# Mutating a minibinder against a PemK/MazF family toxin

The target is a type II toxin-antitoxin system PemK/MazF family toxin from Erysipelotrichaceae.

Target sequence: MISRGDIYYADLGTRYLCEQGGVRPVVILQNNKGNAFGPTTIIAPITSQSKDKRLLPTHMSIHYRHLHQNSMILFEQIRTIDKSRLSDYICHMRKEDIKQMDLIIGVSLGLKGSKSYEL

Starting binder: SSEEEKEEERKILKIIIKILEIIIKILEKLQEKAKKEAEGNEEGEEIADKVGIALNQAKNALNMAEYLLAQL

Predicted starting complex, target first:
């Protein structure tokens, strides 16, 4: 019973170059009909925010009790994974953060009109 | 003209960015104070958490504003 906006631990496998790997938090991006009826889901990885690194427009800072205080979502690293890679449920994102996530996904995927929808 | 509209948008975005930078500095100080006052106090810990949320929202807004400026 995974839902869009859930944060889970996921095993992303061996790291390849700049791609995030290993067991780490991820946010579920796929719509819930897809989550209910398929073997795969769509995620973005969560990592620690570096003070010395410039943020990309596709990064989203988040604040959740069970995550590292300097966590961020990398929306330039959206990927499909098999659901079997998911393990422990962490939390569900706040409604306000899901709205921000939708904006940043639009930036990452080059979608037009995302500004007019929310703003 | 389209170029005049872009220049006006640049000016507005630069102002927004400066305001957000000030807001972030204020929220960072408030977060530090709230964390010190929160130890052992459930109400104080809730306030510190809300400040942390507001701080991350301001950081995300700044990041978006900088992205929009770079597009012009």
């Amino acid at each position: 019973m995974i839902s869009r906006g859930d944060i889970y631990y996921a095993d992303l496998g061996t790291r390849y170059l700049c791609e995030q790997g290993g067991v780490r938090p991820v946010v579920i991006l796929q719509n819930n009909k897809g989550n209910a009826f398929g073997p795969t889901t769509i995620i973005a990885p969560i990592t620690s925010q570096s003070k010395d690194k410039r943020l990309l427009p596709t990064h989203m800072s988040i604040h959740y009790r069970h995550l590292h205080q300097n966590s961020m979502i990398l929306f330039e690293q959206i990927r499909t994974i098999d659901k079997s890679r998911l393990s422990d449920y962490i939390c569900h994102m706040r409604k306000e953060d899901i709205k921000q996530m939708d904006l940043i996904i639009g930036v990452s995927l080059g979608l037009k009109g995302s500004k007019s929808y929310e703003l | 003209s389209s170029e005049e509209e872009k220049e006006e948008e640049r000016k507005i975005l630069k102002i927004i960015i400066k305001i957000l930078e000030i807001i972030i500095k204020i929220l960072e100080k408030l977060q530090e104070k709230a964390k010190k006052e929160a130890e052992g106090n459930e109400e104080g810990e809730e306030i510190a958490d809300k400040v942390g949320i507001a701080l991350n929202q301001a950081k995300n807004a700044l990041n978006m504003a900088e992205y929009l400026l770079a597009q012009l």

All structures here are computed rather than measured, as is every judgment of whether a mutation strengthens, weakens or preserves binding.

## Step 1: L68E

The L68E variant is predicted to perform on par with the starting design, which remains the incumbent. Leu68, on the binder's second helix, rests against target Lys115, whereas the glutamate lies against target Tyr117. The position seems to tolerate a charge.

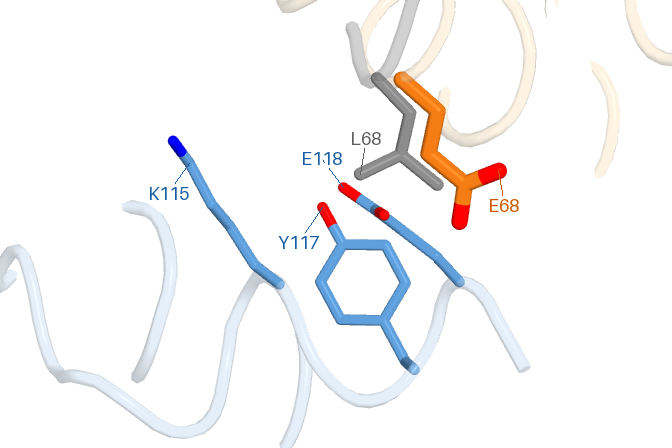
L68E near target Lys115, Tyr117 and Glu118, with the old side chain gray, the new one orange and target residues blue. The close-ups each come from a single predicted structure, whose polar contacts are dashed; the description keeps to bonds found in a majority of the models.

## Step 2: I53E and L68Q

This variant shows poorer predicted binding and is dropped. In the incumbent, Ile53 on the second helix packs against target His63 and Arg94, but the variant has no reliable pose to compare. Since position 68 has already accepted a polar residue, I suspect the loss of the isoleucine's nonpolar surface.

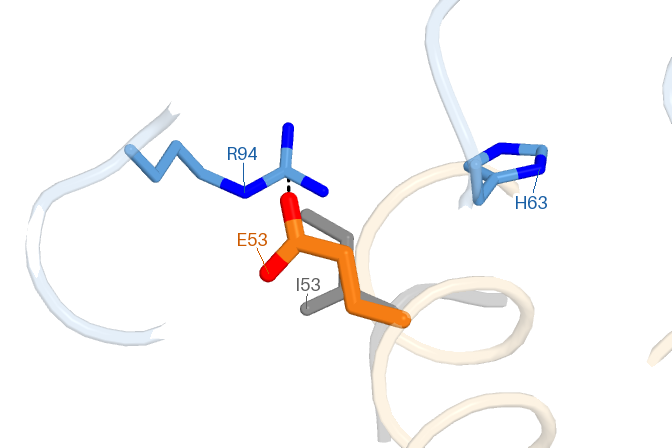
I53E with target His63 and Arg94.

## Step 3: A48V and Q57R

The modelled grip is tighter than before, and this pair becomes the incumbent. Both sit on the second helix. Ala48 had no consistent contact, while the valine just reaches target His63. Gln57 grazed target Glu96, while the arginine sits near target Arg94, an unpromising pairing of like charges. Elsewhere, binder Glu42 gains a salt bridge to target Arg65. That may help, but neither mutation can be credited separately.

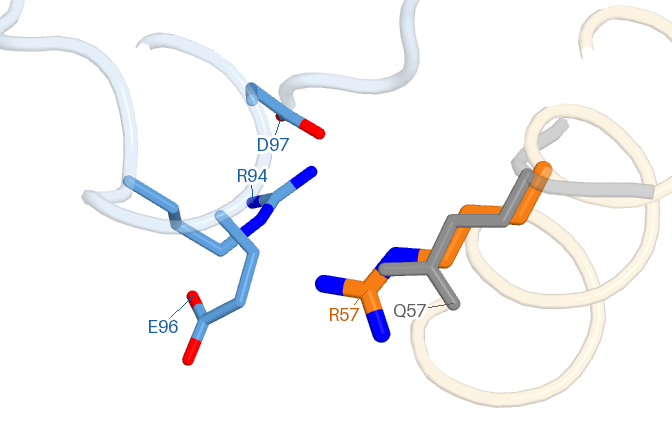
Q57R with target Arg94, Glu96 and Asp97.

## Step 4: I53H and M64I

This pair is computed as a loss and is set aside. Locally it looks attractive: His53 hydrogen-bonds to target Arg94 and Glu96, though it gives up the isoleucine's packing on target His63. Further along the helix, Met64 only brushed target Ile104 and Val107, while Ile64 packs against both, plus target Pro57 and Leu119.

However, the binder shifts. Its Leu13 and Ile16 meet target Ser116, but it loses the Glu42 salt bridge, Lys35's hydrogen bond to target Gln69 and Asn56's packing on target Ile62. The new contacts apparently do not repay these losses.

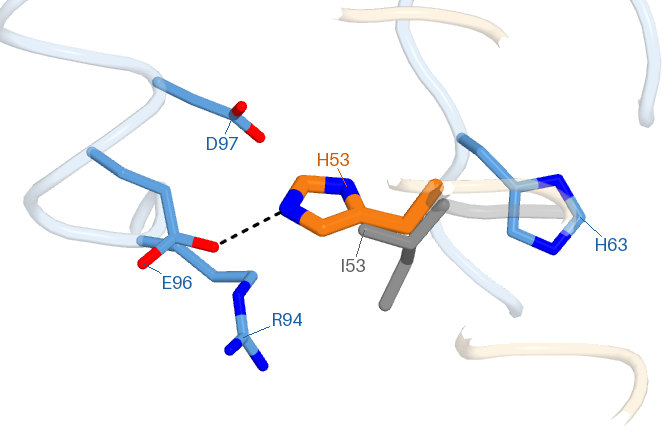
I53H with target His63, Arg94, Glu96 and Asp97.

## Step 5: M64F

M64F is expected to perform about as well as the incumbent, so methionine stays. The ring packs on target Leu103, replacing light contacts with target Ile104 and Val107. Binder Arg57 and Asn60 also settle against target Glu96 and Gln100, respectively. This hydrophobic patch evidently accepts a larger group without rewarding it.

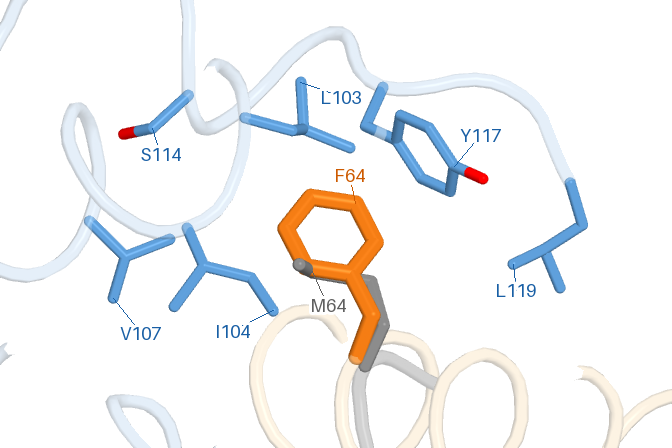
M64F with target Leu103, Ile104, Val107 and their neighbors.

## Step 6: R57N and Y67L

Predicted binding is much poorer, and neither mutation is kept. The variant cannot be placed with confidence. It removes the arginine near target Arg94 along with Tyr67, which lies on target Pro57 and Val107 near the end of the second helix. Aromatic rings pack well against proline, and leucine may be a poor substitute, though R57N could contribute too.

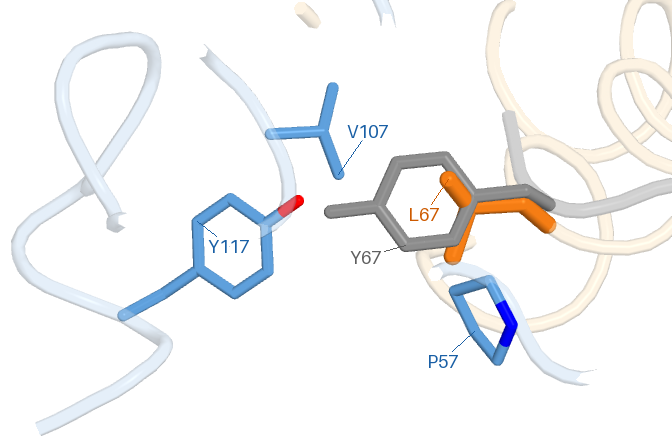
Y67L with target Pro57, Val107 and Tyr117.

## Step 7: E42R and E45W

The modelled hold is looser, so the incumbent stands. Early in the second helix, Glu42 formed a salt bridge with target Arg65 and Glu45 lightly touched it. Neither replacement makes a stable contact, and binder Asp49 stops packing on that arginine. Stripping two acids from around a positive charge is the likely problem.

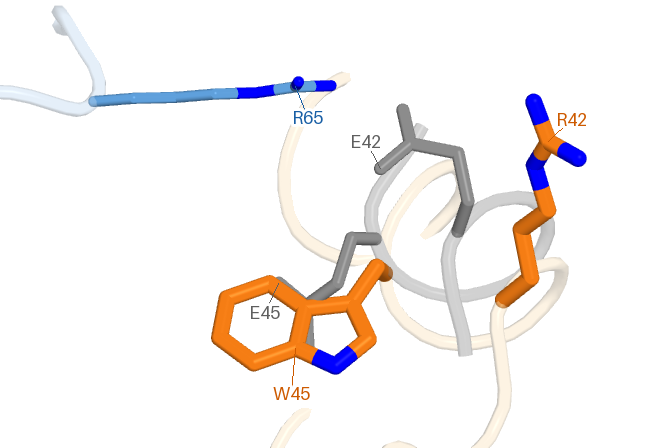
E42R and E45W with target Arg65.

## Step 8: E45P and N60F

The computed verdict is a large loss, and the pair is discarded. No trustworthy pose emerges. Binder Asn60 normally packs on target Met60 and Ser61 and hydrogen-bonds to the backbone of that serine, which phenylalanine's ring cannot do. Proline, replacing the glutamate beside target Arg65, may also disturb the helix.

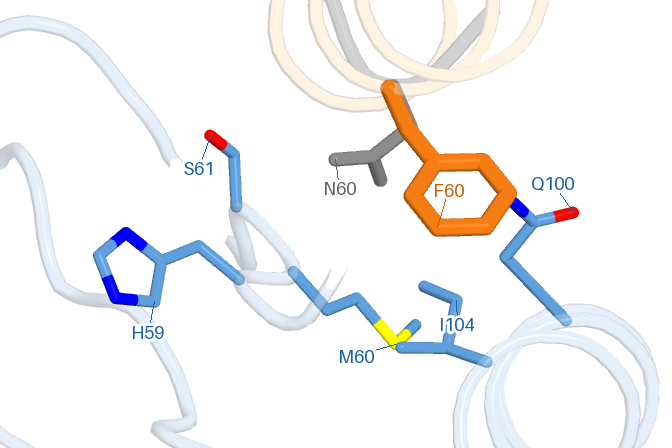
N60F, with the variant laid onto the earlier pose, near target His59, Met60, Ser61 and Gln100.

## Step 9: E45D and Y67M

This variant is predicted to perform worse than the incumbent and is not retained. Its pose is uncertain. Aspartate preserves the charge near target Arg65, although it favors helices less than glutamate does. Methionine removes the ring from target Pro57 and Val107, so I again suspect the missing tyrosine.

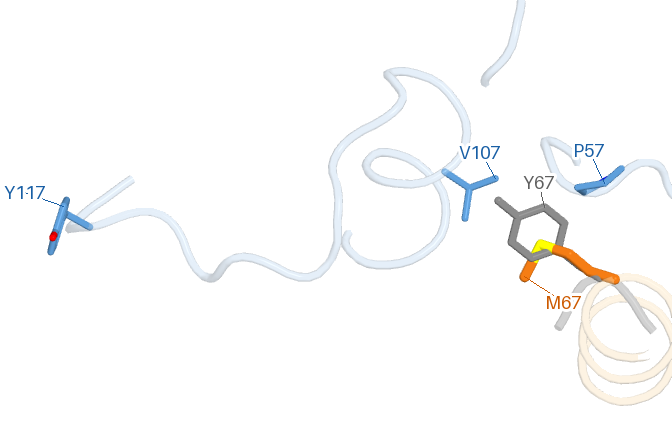
Y67M with target Pro57, Val107 and Tyr117.

## Step 10: I53F and L68R

The pair shows weaker predicted binding and is dropped. Phe53 packs on target Arg94 and Glu96 but leaves target His63. Arg68 skims target Ser116, where the incumbent's leucine has no lasting contact. Binder Arg57 is no longer close to target Arg94, yet relieving that pairing does not rescue the design. Hydrophobicity alone may be insufficient at position 53, with shape mattering too.

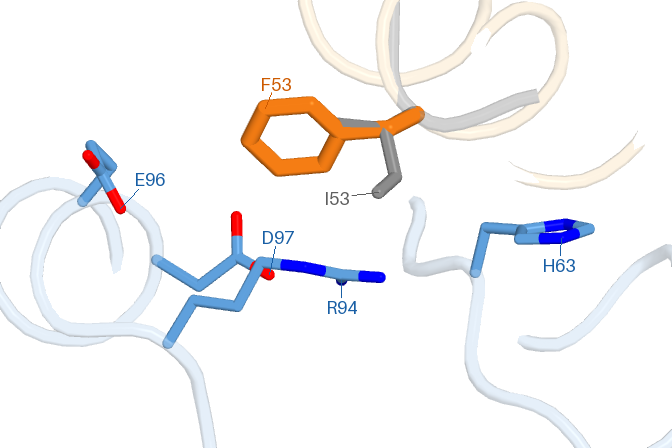
I53F with target His63, Arg94, Glu96 and Asp97.

## Step 11: L68K

The modelled grip is no tighter or looser, so leucine stays. Lysine turns a position without steady contacts into a salt bridge with target Glu118, but binder Glu9 also comes near that acid. The effects may cancel, or a peripheral ion pair may simply be worth little.

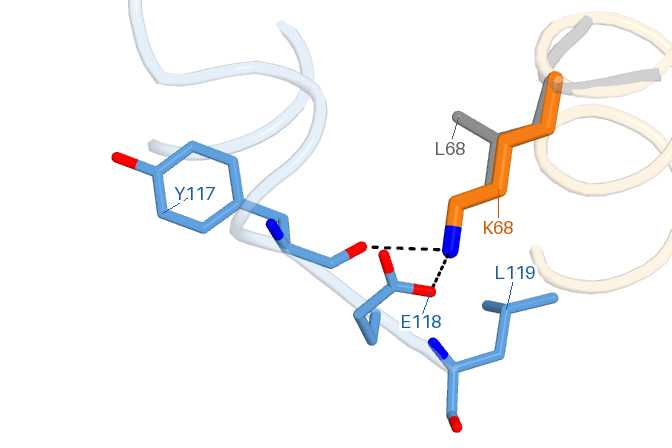
L68K with target Tyr117, Glu118 and Leu119.

## Step 12: N60Q and N63F

This pair is computed as a heavy loss and goes no further. No convincing pose is found. Binder Asn60 and Asn63, one helical turn apart, hydrogen-bond to the target backbone at Ser61 and Leu56, respectively. Glutamine keeps the amide but lengthens its reach, and phenylalanine removes it. Backbone partners can hardly move to compensate, so either change could be costly.

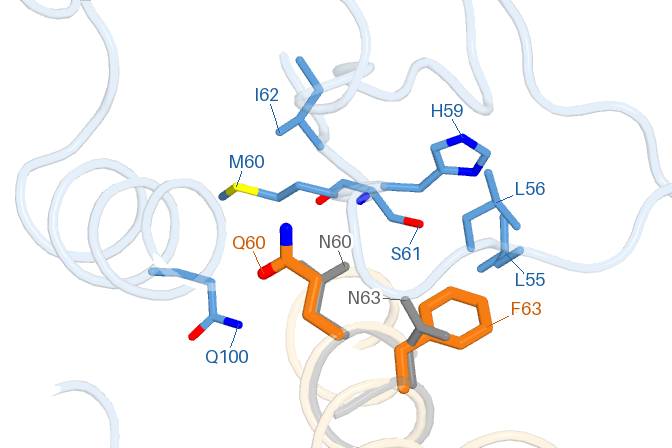
N60Q and N63F, with the variant laid onto the earlier pose, near target Leu56, His59, Met60 and Ser61.

## Step 13: Q31F

Q31F is predicted to outperform the incumbent and replaces it. Gln31, on the first helix, only grazed target Gln69. Phenylalanine packs against target His63, and binder Asp49 gains packing on the same histidine. This single mutation suggests that covering the imidazole is worth more than a glancing polar contact.

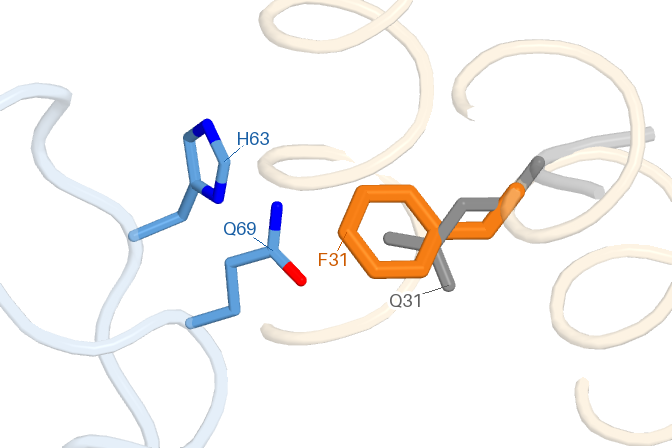
Q31F with target His63 and Gln69.

## Step 14: K35R and N60D

The variant shows far poorer predicted binding and is abandoned. It has no dependable pose. Lys35, on the first helix, packs against and hydrogen-bonds to target Gln69, which arginine could in principle also do. Aspartate matches binder Asn60 in size but adds a charge and lacks its hydrogen-bond donor, making it my stronger suspect.

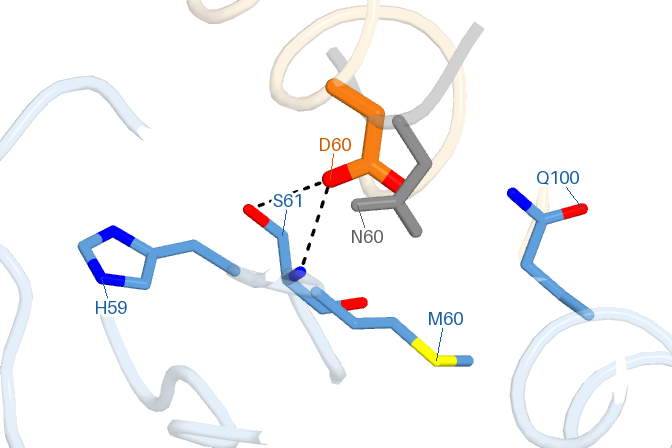
N60D with target His59, Met60, Ser61 and Gln100.

## Step 15: D49Y and M64L

The expected grip is much looser, so the incumbent is unchanged. Again the pose is unresolved. Asp49, on the second helix, hydrogen-bonds to target His63 and forms a salt bridge with target Arg65. Tyrosine removes that charge and adds bulk. This seems likelier to hurt than exchanging the lightly engaged Met64 for leucine, especially as phenylalanine was tolerated there.

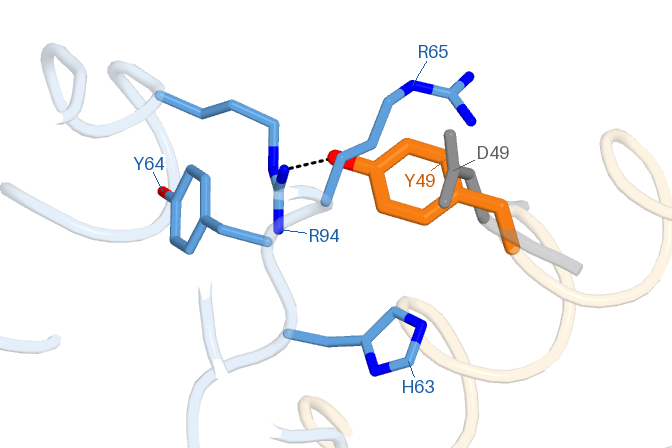
D49Y with target His63, Tyr64, Arg65 and Arg94.

## Step 16: K35V and N56A

The computed verdict is a large gain, and both mutations are kept. Val35 still packs on target Gln69, and Ala56, midway along the second helix, still packs on target Ser61 and Ile62. Each gives up a hydrogen bond, to Gln69 and the Ile62 backbone respectively, so the contacts alone do not explain the gain. Smaller nonpolar groups may cost less to bury, and alanine favors a helix, but their contributions cannot be separated.

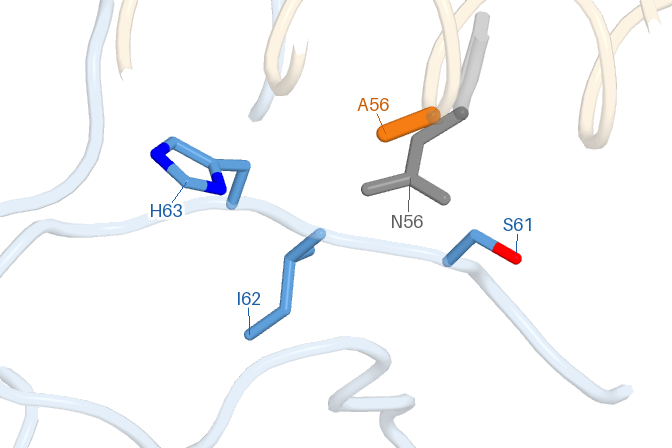
N56A with target Ser61, Ile62 and His63.

## What the predictions favor

The best design carries Q31F, K35V, A48V, N56A and Q57R. It is predicted to bind far better than the start, with a confidently modelled interface.

Final binder: SSEEEKEEERKILKIIIKILEIIIKILEKLFEKAVKEAEGNEEGEEIVDKVGIALARAKNALNMAEYLLAQL

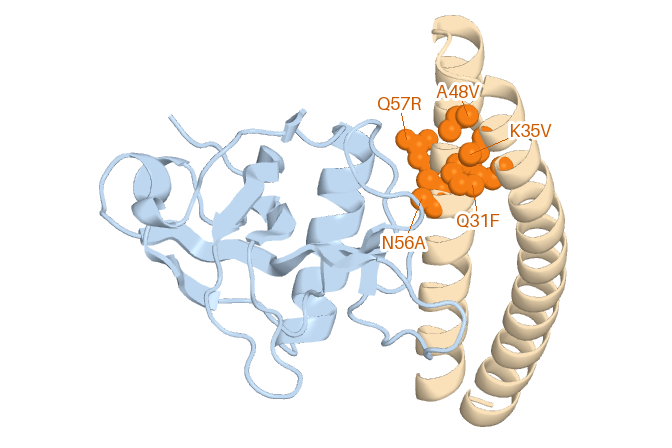
The final complex, with the target pale blue, the binder pale orange and side chains that differ from the start as orange spheres.

The predictions favor a second helix whose Asn60 and Asn63 hydrogen-bond to the target backbone, at Ser61 and at Leu56 and His59, respectively. Around target His63 they favor an aromatic ring at binder position 31 and isoleucine at 53. Acids at binder positions 42 and 49 suit target Arg65, and Tyr67 suits target Pro57 and Val107. Compact nonpolar residues at binder positions 35 and 56 do well together.

Avoid replacing binder Asn60, Ile53 or Tyr67, or removing the acids facing target Arg65, bearing in mind that this evidence comes from paired mutations. Binder positions 64 and 68 are more forgiving, but extra packing or a salt bridge there brings no predicted gain.